The starting design was a 91-residue helical minibinder set against subunit RPABC3 of RNA polymerases I, II and III from Chlamydomonadales.

Target sequence: MARSQPILFEDVFDVVDKDPDGKKFDSVSRFVCHSDLYEMDLHIDLNTELFPLQRNDKFSLVLAWTLNLDATPGSEKYDAEFPAISGRRTLMDNYDYVMYGKVFKYKDNNMKVEVYISFGGLLMKLAGDPAKLEPIEVDSNVYLLLKKL

Starting binder: DEDDEFDELDEEFGHAGRALKAALIVLLKLLEEVDPEAARALRQAILEAMALGNLEKIVESVKSFVSFFGEDDEAFNKALDRAVEEIRRER

The two are predicted to dock like this:
């Protein structure tokens, strides 16, 4: 309905595998993850120098359209230092890792949909129940927020 | 036209930059034939990395998309090998 909150998607994932095709980058790894709660499958590229993650780790993942807690549009700025400078609290306050990206592909395979997001060239594919992924729109900009649990 | 967007590579790196630009244009054209949505996303990632002056991020973006959207297509693989080689030389 109307966007009364900043969060488009929230789930908890377990890391199933790290770099299943071998390590191809110095600072970036590709993770295969799964969520039992919503039966979501996640493939995601992450900078492991900034967010260390290993097989069997568990983490919280949020996709949000704004960092503003009152669900208002931001200044189109994704500078991680901006909230600290202004003294204003944001969604970032509760998370360890933030990326800003764009949804570029939405693939519907009957009972399952796949959403593809690029965070400055680092890729994410989120697959699962259409009802849970429906708020995520192609060509929209999103924030990815992660917290290791 | 649309290929002018990589002119900074030409301007900053001379001959090597021109070769890199040509390889990226070919790669993006071939990727567009396979997956236009992925091609648009990669193009944007490259432009953003160029704006930051970060050649390493260009390489990461190309490798990420290759790993994810690569096809068993000879022309695509050739263009990809060429682009990766040119980017590797710029490091």
């Amino acid at each position: 309905m109307a966007r009364s909150q900043p969060i488009l998607f929230e789930d908890v994932f377990d890391v199933v595998d790290k770099d299943p095709d071998g390590k191809k980058f110095d600072s970036v790894s590709r993770f295969v993850c799964h969520s039992d709660l919503y039966e979501m499958d996640l493939h995601i590229d992450l900078n492991t120098e900034l967010f260390p993650l290993q097989r069997n780790d568990k983490f919280s993942l949020v996709l949000a359209w704004t960092l503003n807690l009152d669900a208002t549009p931001g200044s189109e700025k994704y500078d991680a230092e901006f909230p600290a400078i202004s003294g204003r609290r944001t969604l970032m306050d509760n998370y360890d890792y933030v990326m800003y990206g764009k949804v570029f592909k939405y693939k519907d395979n009957n009972m399952k949909v796949e959403v593809y997001i690029s965070f400055g060239g680092l890729l994410m594919k989120l697959a699962g129940d259409p009802a849970k992924l429906e708020p995520i729109e192609v060509d929209s900009n999103v924030y990815l927020l992660l917290k290791k649990l | 036209d649309e290929d002018d967007e990589f002119d900074e590579l030409d301007e900053e790196f001379g001959h090597a930059g021109r070769a890199l630009k040509a390889a990226l244009i070919v790669l993006l054209k071939l990727l567009e034939e396979v997956d236009p949505e992925a091609a648009r996303a990669l193009r944007q990632a490259i432009l953003e990395a160029m704006a930051l002056g970060n050649l390493e991020k260009i390489v990461e973006s190309v490798k990420s998309f290759v790993s994810f959207f690569g096809e068993d297509d000879e022309a695509f693989n050739k263009a990809l090998d060429r682009a990766v080689e040119e980017i590797r030389r710029e490091r």

The binder lay mainly across the target's strands. On its helix 4, Lys63 touched target Phe25, Ser64 and Ser67 hydrogen-bonded to target Arg30, and Phe65, Phe68 and Phe69 covered a patch including target Phe104, Tyr116 and Leu123. From helix 3, Glu37 and Ala41 met target Phe104, while the loop residue Asp35 formed a salt bridge with target Lys105. All structures and outcomes here were computed, with each mutation's effect inferred from a predicted complex and never measured.

Mutating glutamate 56 to arginine left predicted binding as it was. Neither side chain held a steady target contact from this spot on helix 4, so the charge reversal had little to act on. The baseline stayed.

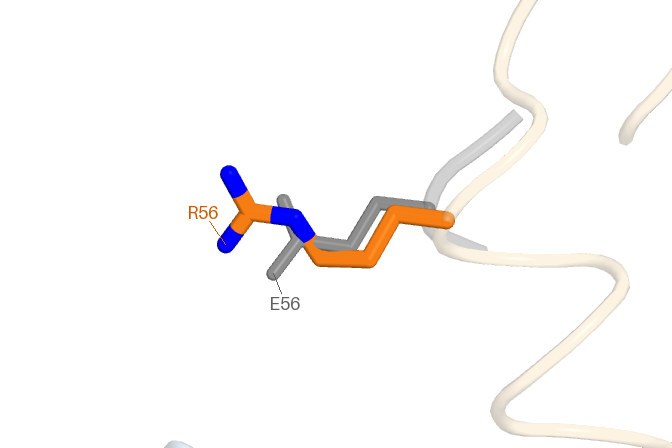
Glutamate 56 to arginine, with no target residue near enough to draw; close-ups show old side chains gray, new ones orange and target residues blue. Here and below, any dashes link polar atoms that lie close in one sampled model; the discussion ignores those that don't recur across predictions.

The phenylalanine 68 to methionine variant, modelled with the target, appeared to bind more strongly and became the baseline. Met68 kept the ring's contacts with target Arg30, Tyr116, Leu123 and Lys125 but gave up His43. A flexible hydrophobic chain may fit among these side chains more easily than a rigid ring.

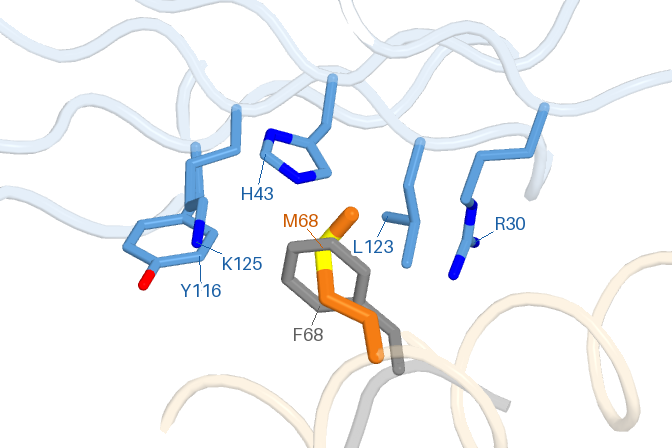
Phenylalanine 68 to methionine, with target Arg30, His43, Tyr116, Leu123 and Lys125.

Against the baseline, the phenylalanine 65 to tyrosine variant lost heavily on predicted affinity and was dropped. Phe65 had rested on target Phe104, Gly121 and Leu123, whereas the variant could not be placed reliably. This nonpolar pocket probably offered neither room nor a partner for the added hydroxyl.

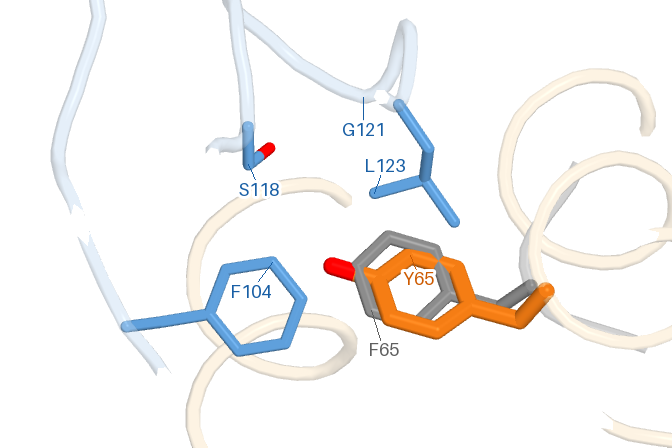
Phenylalanine 65 to tyrosine, with target Phe104, Ser118, Gly121 and Leu123.

With lysine 63 changed to phenylalanine, the binder was predicted to hold the target better, and the mutation was kept. Both residues lay against target Phe25, but an aromatic ring plausibly made the better partner for that loop's own ring. Elsewhere, binder Glu37 gained a salt bridge with target Lys105.

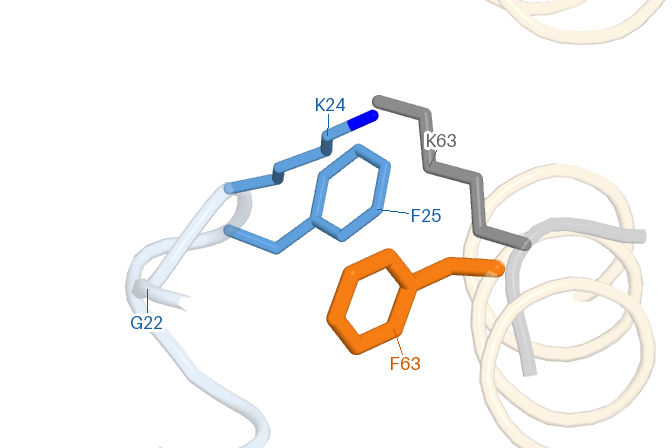
Lysine 63 to phenylalanine, with target Gly22, Lys24 and Phe25.

Mutating alanine 38 to valine and valine 59 to leucine left predicted binding about level, and neither was kept. Ala38 had grazed target Phe104, and Val38 leaned on Lys105; position 59 stayed on target Phe25, joined by binder Glu56. Binder Ser61 and Phe65 lost touch with target Gly121, and Asp35 packed less on Lys105, so gains and losses may have cancelled.

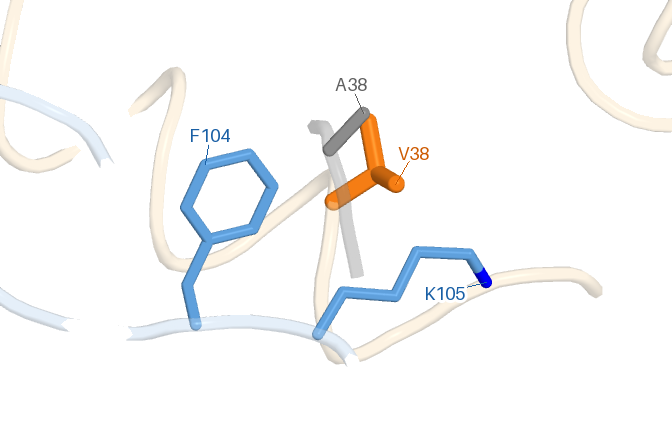
Alanine 38 to valine, with target Phe104 and Lys105.

The variant with aspartate 35 to glutamate and arginine 88 to phenylalanine seemed no different as a binder in the model, and was set aside. Glu35 preserved the salt bridge to target Lys105, though not the packing. Arg88 on helix 5 had only brushed target Phe25, and Phe88 found no lasting contact.

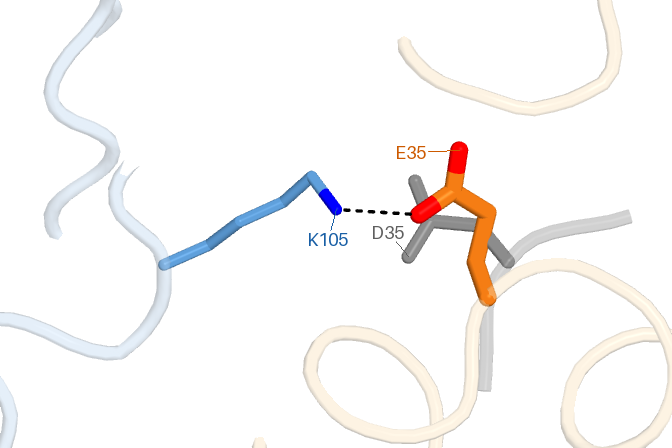
Aspartate 35 to glutamate, with target Lys105.

The variant combining glutamate 37 to aspartate with alanine 38 to asparagine fell far behind the baseline on predicted affinity and was discarded. Glu37 had packed and paired with target Lys105, and Ala38 had skimmed Phe104; now no dependable pose emerged. Shorter reach, polarity beside a ring, or a weakened helix could each have contributed.

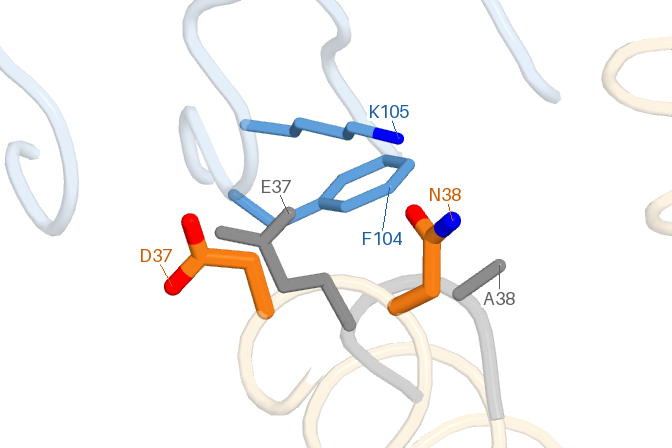
Glutamate 37 to aspartate and alanine 38 to asparagine, with target Phe104 and Lys105.

With alanine 41 changed to leucine, predicted binding was much worse, and the baseline stood. Ala41 had sat directly against target Phe104, and the variant's placement was uncertain. There was likely space for a methyl group and little more.

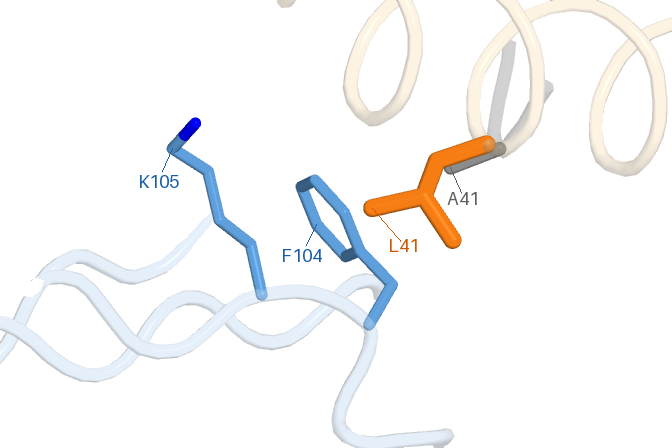
Alanine 41 to leucine, laid onto the earlier pose, with target Phe104 and Lys105.

Mutating alanine 45 to valine sharply weakened predicted binding, so alanine stayed. It had lightly touched target Gly120 and Gly121, while valine gave no trustworthy pose. A branched side chain may have crowded the loop's backbone or strained helix 3.

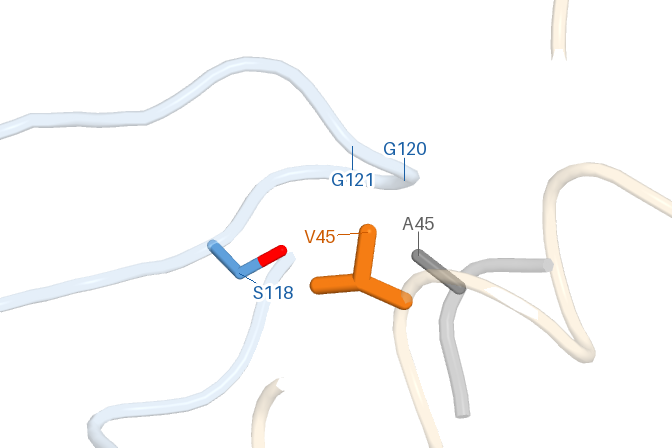
Alanine 45 to valine, with target Ser118, Gly120 and Gly121.

The variant with glutamate 60 to valine and serine 64 to leucine looked like a stronger binder in the model, and both mutations entered the baseline. Position 60, already on target Val28, now also touched Phe25. Leu64 kept the backbone hydrogen bond to target Arg30, but traded serine's bond to Asp45 and contact with Leu123 for packing on Val28, Asp45 and Leu122. Added hydrophobic burial apparently outweighed losses that included binder Glu37's salt bridge and Phe65's contact with target Phe104. Neither mutation was tested alone.

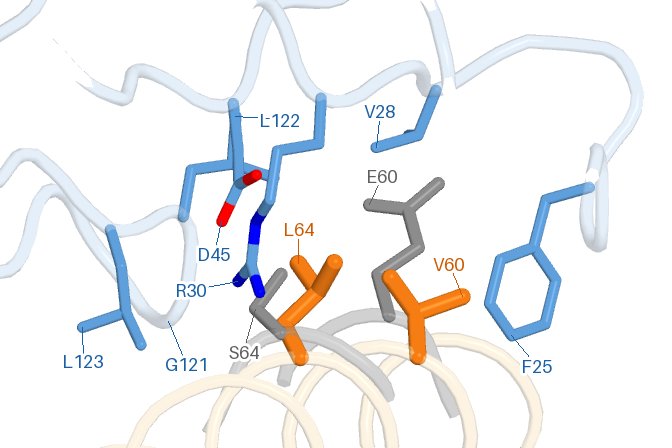
Serine 64 to leucine and glutamate 60 to valine, with target Phe25, Val28, Arg30, Asp45, Gly121, Leu122 and Leu123.

Against the baseline, the variant with aspartate 35 to threonine and phenylalanine 65 to leucine lost badly on predicted affinity and was dropped. It had no credible pose. Threonine removed the charge that paired with target Lys105, and leucine removed the ring lying on target Gly121 and Leu123; either could have mattered.

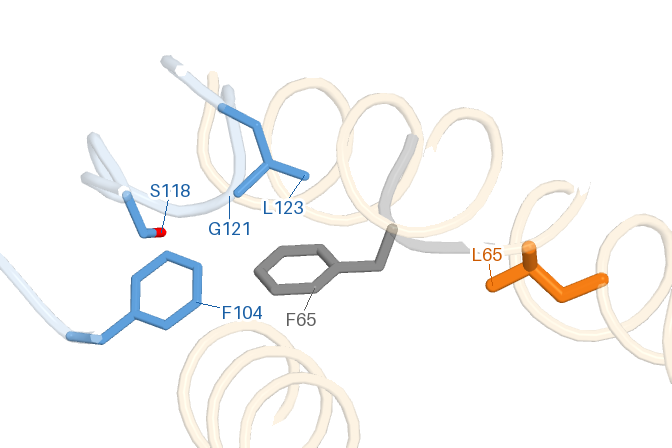
Phenylalanine 65 to leucine, laid onto the earlier pose, with target Phe104, Ser118, Gly121 and Leu123.

With glutamate 37 changed to arginine, the binder was predicted to bind worse, and glutamate stayed. Arg37 left target Lys105 for Phe104, Val138 and a salt bridge with Asp139. Binder Ala38, Phe65 and Phe69 picked up contacts, but Asp35 lost its packing on target Lys105 and Phe65 left Gly121. A positive charge near that lysine may have cost more than the new bridge returned.

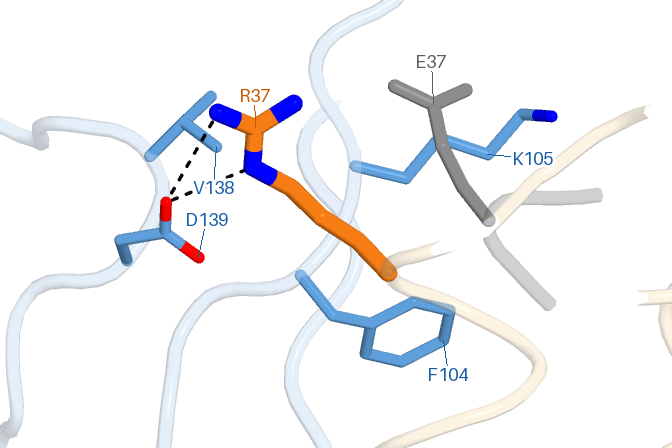
Glutamate 37 to arginine, with target Phe104, Lys105, Val138 and Asp139.

Mutating glycine 17 to serine and lysine 57 to arginine strengthened predicted binding, and both were carried forward. Loop position 17 had no steady target contact in either form. Lys57 had only just reached target Gly120, whereas Arg57 hydrogen-bonded to its backbone. That bond was the likelier cause, although the mutations were not separated.

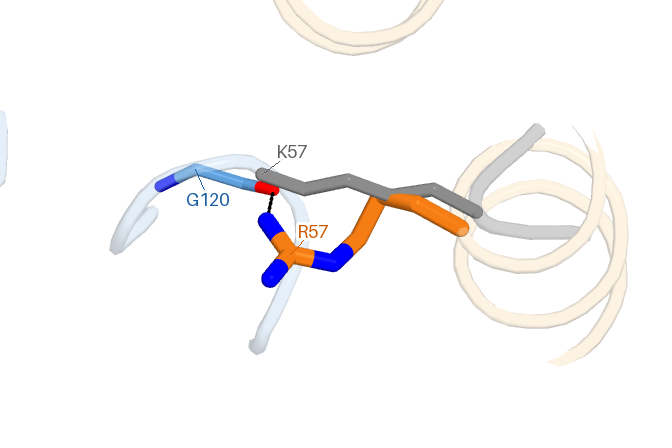
Lysine 57 to arginine, with target Gly120.

The variant with valine 59 to lysine and glycine 70 to alanine appeared unchanged in modelled binding and was not adopted. Lys59 lay on target Phe25 as valine had, presumably through its hydrocarbon stem. Loop position 70 engaged the target with neither residue.

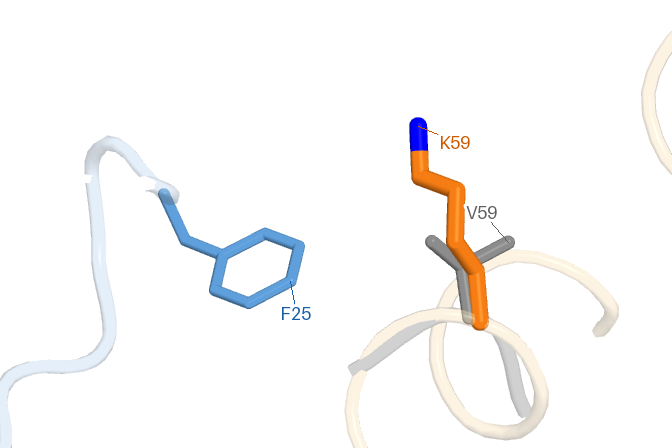
Valine 59 to lysine, with target Phe25.

The phenylalanine 63 to arginine variant trailed the baseline on predicted affinity, so the ring was retained. Arg63 still touched target Phe25, as the original lysine had. Both positive residues fared worse than phenylalanine, suggesting a preference for an uncharged aromatic partner.

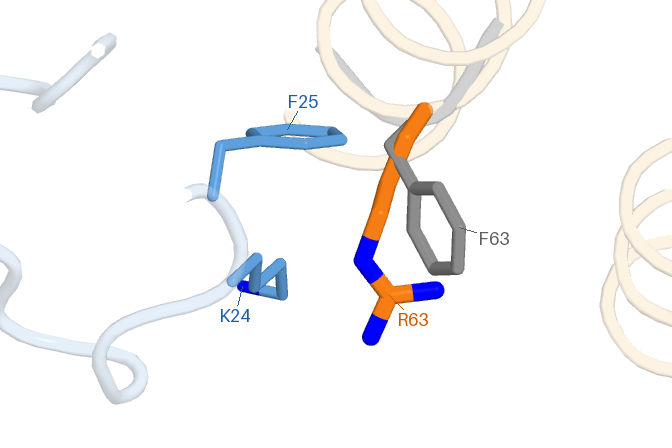
Phenylalanine 63 to arginine, with target Lys24 and Phe25.

With glutamate 11 changed to arginine, predicted binding was about the same, and the baseline held. This helix 1 position stayed clear of the target either way.

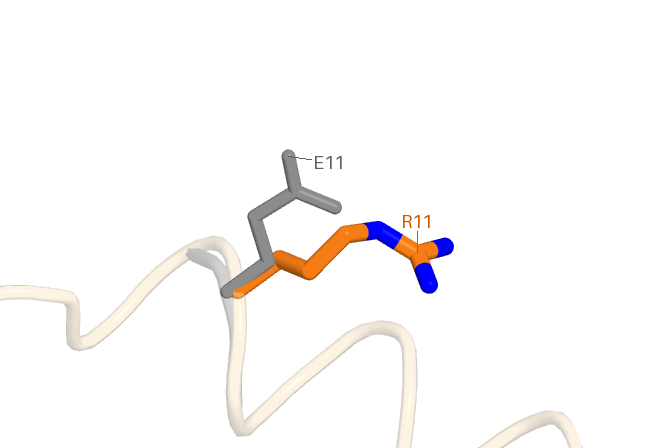
Glutamate 11 to arginine, with no target residue near enough to draw.

Mutating glutamate 56 to arginine together with asparagine 77 to histidine greatly weakened predicted binding, and both were rejected. Neither position had been in steady contact, but the binder now took a different pose. Arg56 bonded to the backbone of target Asp93 and paired with Asp96, while His77 on helix 5 occupied target Phe25, Val28 and Leu122, previously covered by helix 4. Arg56 alone had been neutral on the starting design, which pointed tentatively to His77 or the combination; the contacts did not explain the move.

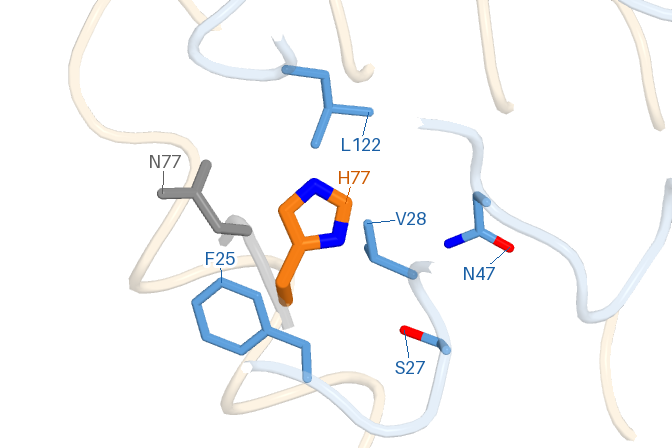
Asparagine 77 to histidine, with the old binder laid onto the new pose beside target Phe25, Ser27, Val28, Asn47 and Leu122.

The best design overall carried Ser17, Arg57, Val60, Phe63, Leu64 and Met68. It was predicted to bind far better than the start, with a confidently modelled interface.

Final binder: DEDDEFDELDEEFGHASRALKAALIVLLKLLEEVDPEAARALRQAILEAMALGNLERIVVSVFLFVSMFGEDDEAFNKALDRAVEEIRRER

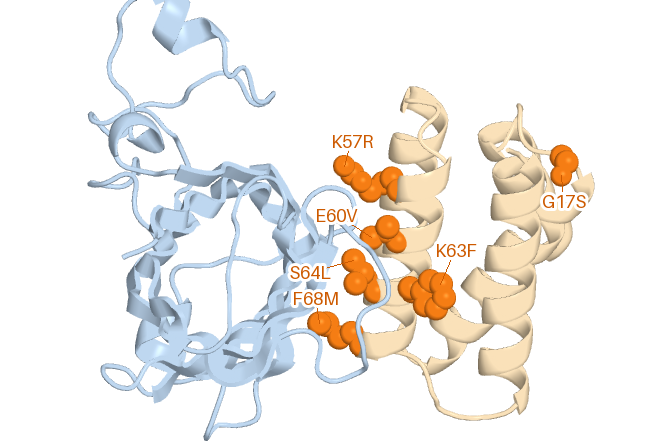
The final complex, with the target pale blue, the binder pale orange and side chains that differ from the start as orange spheres.

For this target, the predictions favored a largely hydrophobic face on binder helix 4: an aromatic at 63 against target Phe25, aliphatic residues at 60 and 64 over target Val28 and Leu122, phenylalanine at 65 on target Gly121 and Leu123, and flexible methionine at 68 by target Tyr116. Binder Phe69 on target Phe104 and Tyr116, and Ser67 bonded to target Arg30, persisted but were never varied. Around that face, they favored small alanines at 41 and 45, acidic residues at 35 and 37 by target Lys105, and probably arginine at 57 for the backbone of target Gly120. Position 59 appeared tolerant, and charge reversals away from the interface gained nothing alone. They disfavored extra bulk at 41 or 45, a hydroxyl at 65, and positive charge at 37 or 63. The paired substitutions that fared poorly, Asp37 with Asn38, Thr35 with Leu65, and Arg56 with His77, were also ones to avoid.